Binding Methyltransferase H with a Helical Minibinder

The target is ribosomal RNA large subunit methyltransferase H from Gammaproteobacteria, an enzyme that methylates 23S ribosomal RNA. The binding site combines a helix, the segment leading from it into a strand, and a nearby glycine-rich loop. All structures and outcomes here are computed predictions, not experimental measurements.

Target sequence: MRIQLLAIGDRMPRWVADGFDTYSRRLRGKIRLQLVEVPAPRRGKNADIARLVRNEGQRLLAKVEVGAYRIALDEGGRVLTTQMMASRFSTWCEDGSNVAFFVGGADGLSNEAIASVNEIWSLSSLTLAHSLARIVFAEQVYRAYSLMEGLPYHRGERRSLEQ

Starting minibinder, 79 residues: QPVYELDPSSPEALAELRERMGEEGIAAFLAYARENGRRGTRNDVVEFFNEHPEYKAKFKSADEQYFFMNVLIALLRSQ

Predicted starting complex, target first:
Amino acid sequence: MRIQLLAIGDRMPRWVADGFDTYSRRLRGKIRLQLVEVPAPRRGKNADIARLVRNEGQRLLAKVEVGAYRIALDEGGRVLTTQMMASRFSTWCEDGSNVAFFVGGADGLSNEAIASVNEIWSLSSLTLAHSLARIVFAEQVYRAYSLMEGLPYHRGERRSLEQ
Amino acid sequence: QPVYELDPSSPEALAELRERMGEEGIAAFLAYARENGRRGTRNDVVEFFNEHPEYKAKFKSADEQYFFMNVLIALLRSQ
């Protein structure tokens, strides 16, 4: 299974790329994670934000792998546990599905990108900086993968004993 | 002018929704939401449209689809 993270914004500090790679490189075998950056032109004082966001959305959608299952990352999305995420990944691995996750820039995702998704997920009930959200996503993919593979990384299912 | 310039919570927007989805389609969405404990998020509409692509197909552009998602959200929150 291939996972794309399609992210608006390509001028991130090196530590963002290093943080993402720290987790993406630890994926072996049945899950591969790729960061796909989409350029976001600098907003000038008189910028037509709606047009810029629309154009970014068109470029993002052009980079989506054909036939991929599409999920937008947004604060208002469905909250998942690590177990739920691992279960979804297992199903996609069995189905031979590829998955594309969309993360917007400072001005969000275009209407076209949002209209095209199959689901909307939330990484956190807290607001995350878009650069940090890339790292958090990569860590959560690895955490779900570690649960699927029985690796000692995720032992947190003990917390679900409370609820 | 484009329908998506309307206020999604307005009577005019609801009238446009009824024209596109029909009373049956609106009732199906509200029943889906009630049975699944949906709270009126954008994901609730996305999930409904995945289960009912025939209703999503009533909206010809991405701007219309996004606008009518907001109309459905506003309608559900007003219940």

On the target, the helix includes N111, E112, I114 and A115, then V117 and N118 lead into strand residues E119 and I120. The loop runs from D74 to R78.

In the starting binder's third helix, R42 and N43 rest against target I120, V46 covers target V117 through I120, E47 forms a salt bridge with target R78, and N50 hydrogen-bonds to target N118. Further along the binder, K56, A62, D63 and Y66 meet the target helix. All mutations are in the binder, and each trial is compared with the best design so far.

Trial 1, T41H/N43Y, is predicted to bind more weakly than the start. Binder T41, in a loop, only grazes target G76, while N43 lies against target I120 and hydrogen-bonds to its backbone. The variant cannot be placed reliably on the target. Tyrosine may be too bulky beside the strand, but the histidine could also be responsible.

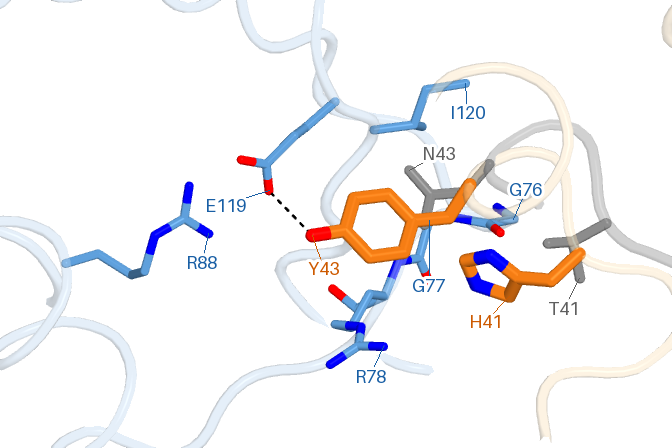
T41H/N43Y near target G76, R78 and I120, with old side chains in gray, new ones in orange and target residues in blue. Throughout, dashed lines are the polar contacts of just the one model drawn; the text follows the consensus of the predictions, so the two can differ.

In trial 2, the V46D/N50L variant, modelled with the target, appears to be a far weaker binder. Aspartate puts a charge where valine meets the nonpolar target residues V117 and I120. Leucine lacks the amide that lets asparagine bond to the backbone of target N118. Either could be costly, and no dependable structure emerges to tell them apart.

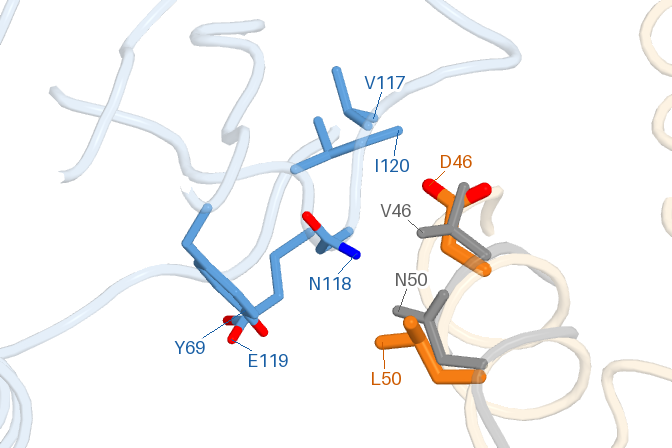
V46D/N50L superimposed on the earlier design's pose, beside target V117, N118, E119 and I120.

In trial 3, the V46E substitution greatly reduces predicted affinity. The new contacts are uncertain, but this time the effect belongs to binder position 46 alone. Glutamate would probably have to shed water against target V117 and I120 while approaching the negative target E119. The start remains the best design so far.

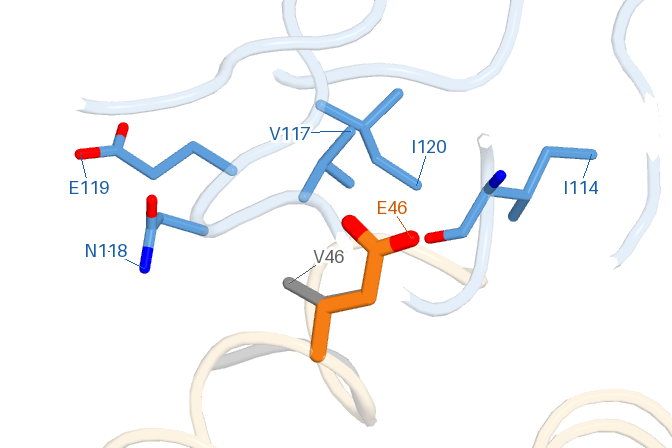
V46E superimposed on the earlier design's pose, with target I114 and V117 through I120.

In trial 4, the modelled complex suggests that R39E/N43D tightens binding. Binder D43 retains the hydrogen bond to the backbone of target I120 and adds a salt bridge with target R78, though it also sits near the like charge of target E119. Binder R42 gains a backbone hydrogen bond with target G76, while V46 loses contact with target V117. Loop position 39 has no lasting contact before or after, but charge can act at a distance, so neither mutation earns sole credit. Both are carried forward.

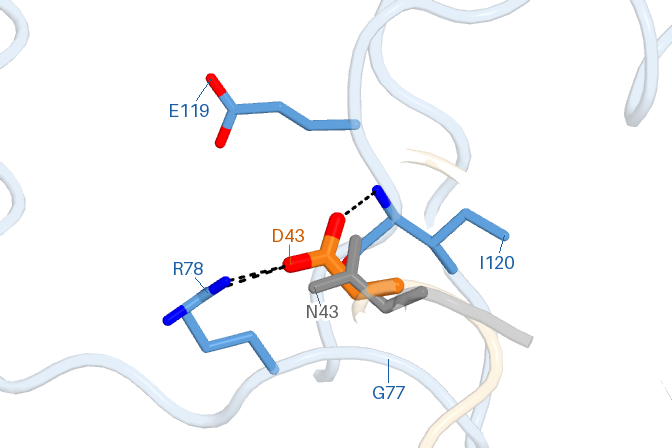
N43D with target G77, R78, E119 and I120.

The thing to know about trial 5, K56I/Y66S, is that it greatly weakens the predicted interaction. K56, in the binder's fourth helix, bonds to the backbone of target A115, which an isoleucine side chain cannot do. Y66, in the fifth, lies against target N111 and I114, where serine offers much less surface. Without a trustworthy pose, either loss is a plausible cause.

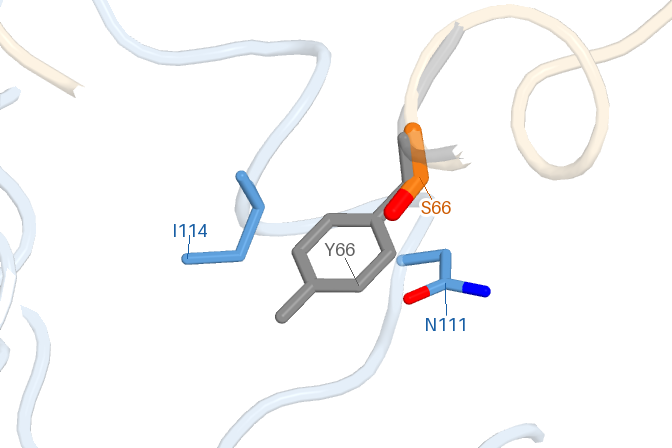
Y66S superimposed on the earlier design's pose, beside target N111 and I114.

Think of trial 6, Y66I, as a large downgrade to predicted binding. A shorter, branched side chain replaces the ring that meets target N111 and I114, and the variant has no well-defined placement. In this sequence background, isoleucine may fail to supply the packing that tyrosine provides. The best design so far keeps Y66.

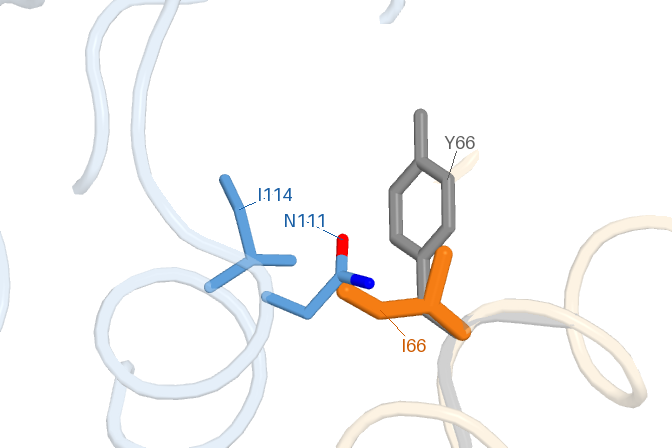
Y66I superimposed on the earlier design's pose, beside target N111 and I114.

Trial 7, D43N/Y66I, is predicted to bind more strongly than the best design so far. Binder N43 gives up the salt bridge with target R78 but keeps the hydrogen bond to target I120 and touches target E119 without charge repulsion. Binder I66 meets target N111, I114 and A115, and V46 regains target V117, although binder E47 now approaches the like charge of target E119.

This variant differs from that of trial 6 only at position 43, so the fate of I66 depends on a residue in another helix. Perhaps neutral asparagine lets the binder settle in a way that suits isoleucine. Both mutations are kept, leaving R39E/Y66I relative to the start.

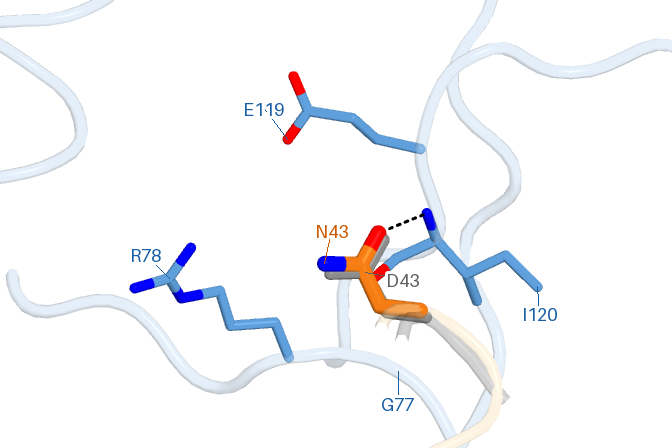
D43N with target G77, R78, E119 and I120.

In trial 8, the modelled A62K variant appears to be a far weaker binder. A62, in the binder's fifth helix, sits against target N111 and E112. Lysine might seem a natural partner for that glutamate, yet no reliable complex results. A likely explanation is that the helices approach too closely for a long side chain.

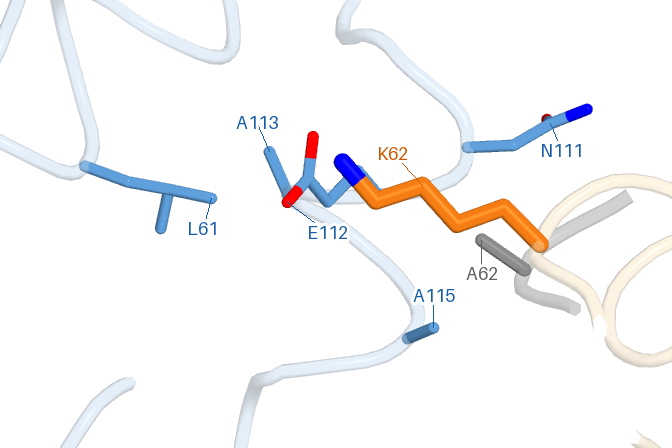
A62K superimposed on the earlier design's pose, near target N111, E112, A113 and A115.

In trial 9, the V46F substitution sharply reduces computed affinity. Phenylalanine keeps valine's contacts with target V117, N118 and I120 and also reaches target A115, but binder R42 loses its backbone hydrogen bond with target G76. The ring may push the third helix out of position. Touching more of the target does not guarantee a better fit.

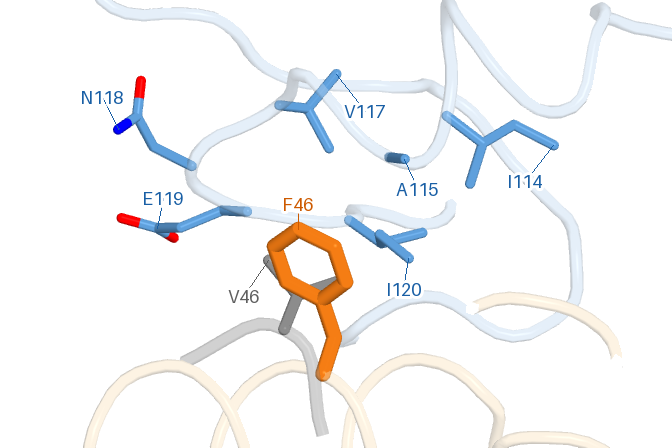
V46F with target I114, A115 and V117 through I120.

In trial 10, the modelled complex suggests that T41E tightens binding. Where threonine only brushes target G76 and G77, glutamate settles against G76. Binder R42 gains a hydrogen bond to the backbone of target E75, and the backbone of binder N43 bonds to that of target G76. Binder N43 and I66 lose contact with target R78 and A115, respectively. Since E41 forms no salt bridge, the benefit probably comes from closer seating against the target loop. T41E is carried forward.

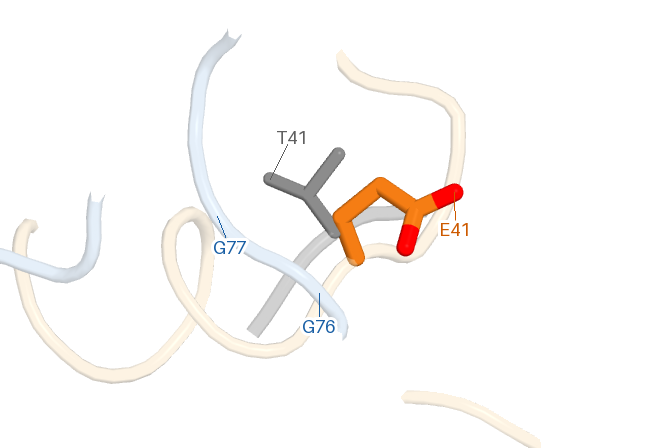
T41E beside target G76 and G77.

The thing to know about trial 11, N43V/I66L, is that it greatly weakens the predicted interaction. Valine removes the binder's amide beside the backbone of target I120, and leucine shifts the branch point of the side chain facing target N111 and I114. Shape could matter at either spot, but the variant's pose is too uncertain to say.

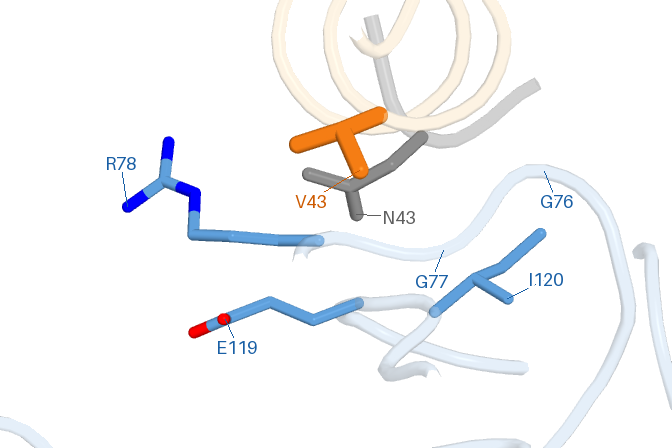
N43V superimposed on the earlier design's pose, near target G76, R78, E119 and I120.

Think of trial 12, N43E/V46S, as a large downgrade to expected binding. Glutamate replaces the asparagine bonded to target I120 with a longer, negative side chain near target E119. Serine removes much of valine's nonpolar surface against target V117 and I120. No convincing complex is found, and the two effects cannot be separated.

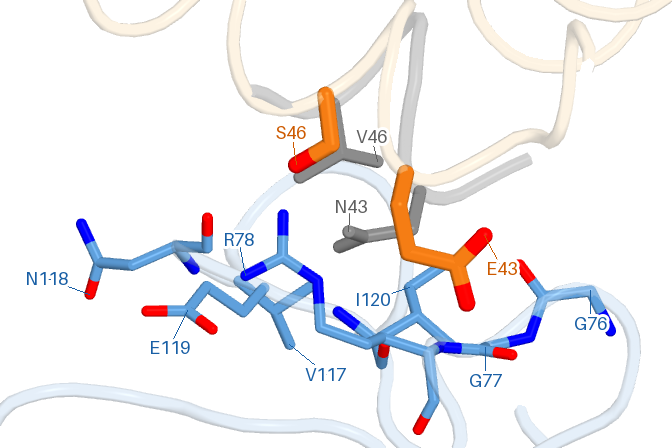
N43E/V46S superimposed on the earlier design's pose, with target G76 through R78 and V117 through I120.

Trial 13, R38E/R42Y, is predicted to bind more weakly than the best design so far. In the binder loop, R38E removes a positive charge near target R78, but the glutamate scarcely reaches that residue. Binder Y42 still touches target G76, yet loses arginine's salt bridge with target D74 and its hydrogen bonds to target E75 and G76. Binder E41 and N43 also let go of target G76. These losses plausibly outweigh any relief from repulsion.

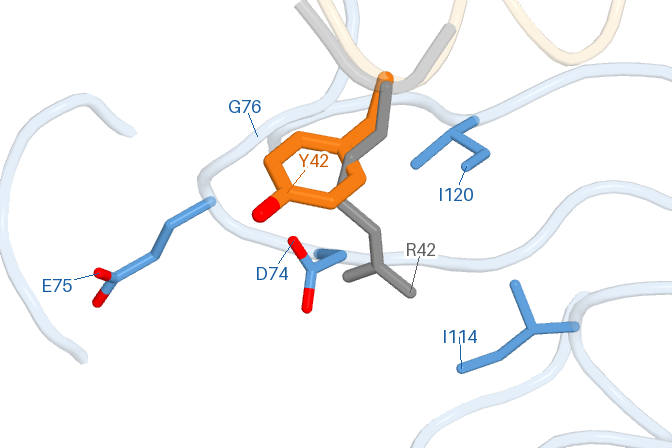
R42Y with target D74, E75, G76, I114 and I120.

In trial 14, the modelled V46I/N50L variant appears to be a far weaker binder. Binder I46 retains target V117, N118 and I120 but loses E119, and L50 touches target N118 without the backbone hydrogen bond. Binder residues 41 through 43 also lose contacts with the target loop. Extra bulk, the missing amide or both may be responsible, as N50L is again paired with a change at 46.

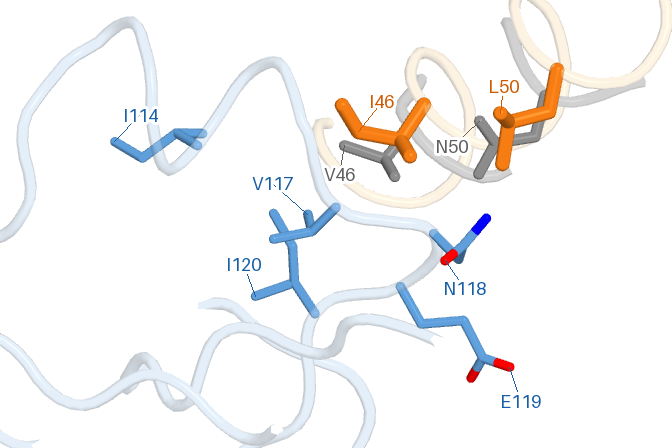
V46I/N50L with target I114 and V117 through I120.

In trial 15, the V46M substitution reduces predicted affinity. Methionine holds target V117 and I120 but loses N118 and E119. Binder N43 and I66 regain some packing, while E41 leaves target G76 and R42 loses its hydrogen bond to target E75. Flexibility may explain why methionine costs less than phenylalanine, although the two are tried in different backgrounds.

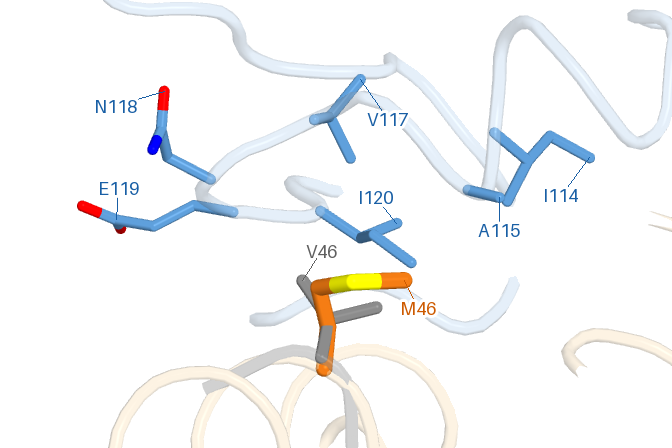
V46M with target I114, A115 and V117 through I120.

In trial 16, the modelled complex suggests that N43A leaves binding about the same. Alanine touches target G77 and gives up the hydrogen bonds to target G76 and I120, while binder E41 and R42 lose some loop contacts. In exchange, binder R38 rests against target R78, and binder D44 forms a salt bridge with it. These changes may offset one another. The mutation is not carried forward.

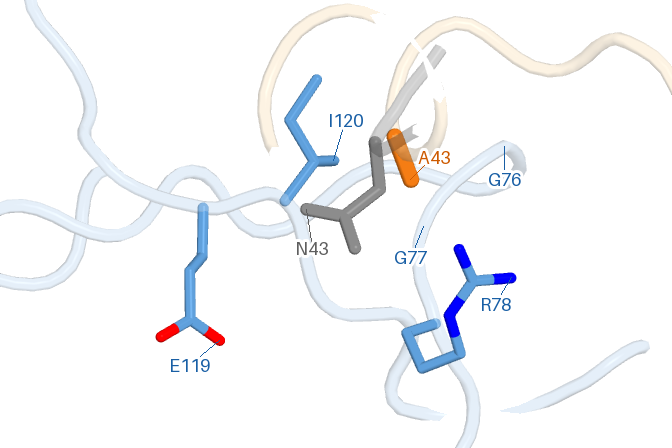
N43A with target G76, G77, R78, E119 and I120.

The best design overall comes from trial 10. It carries R39E/T41E/Y66I relative to the start and is predicted to bind far better, with a confidently modelled interface.

Final sequence: QPVYELDPSSPEALAELRERMGEEGIAAFLAYARENGREGERNDVVEFFNEHPEYKAKFKSADEQIFFMNVLIALLRSQ

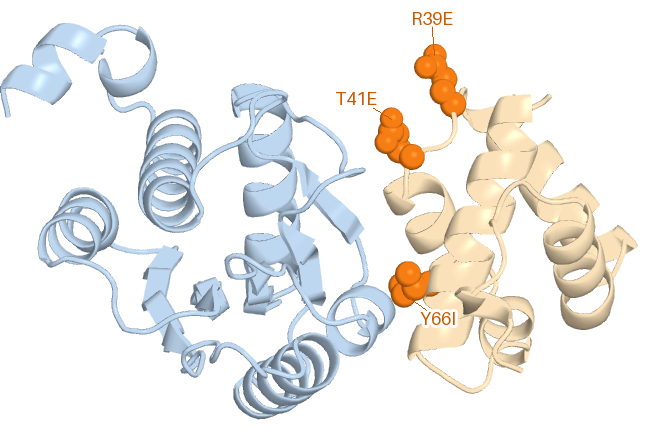
The whole final complex, with the target in pale blue, the binder in pale orange and the side chains of R39E/T41E/Y66I as orange spheres.

The predictions favor a binder that meets the target's loop, strand and helix together. At the center, they favor compact, nonpolar V46 against target V117 through I120. At the loop, they favor E41 against target G76, alongside R42 paired with target D74. Binder N43 links loop and strand, although alanine does about as well. At the target helix, they favor small A62 and a sizeable packing residue at 66, where isoleucine works with N43 but not with D43.

The favored design also keeps polar N50, K56 and D63 for hydrogen bonds to target N118, A115 and N111, respectively, though none of these, nor R42 or E39, is tested alone. The clearest things to avoid are negative charge or a much larger side chain at binder position 46, lysine at 62, and changes that loosen contact with the target loop without compensation.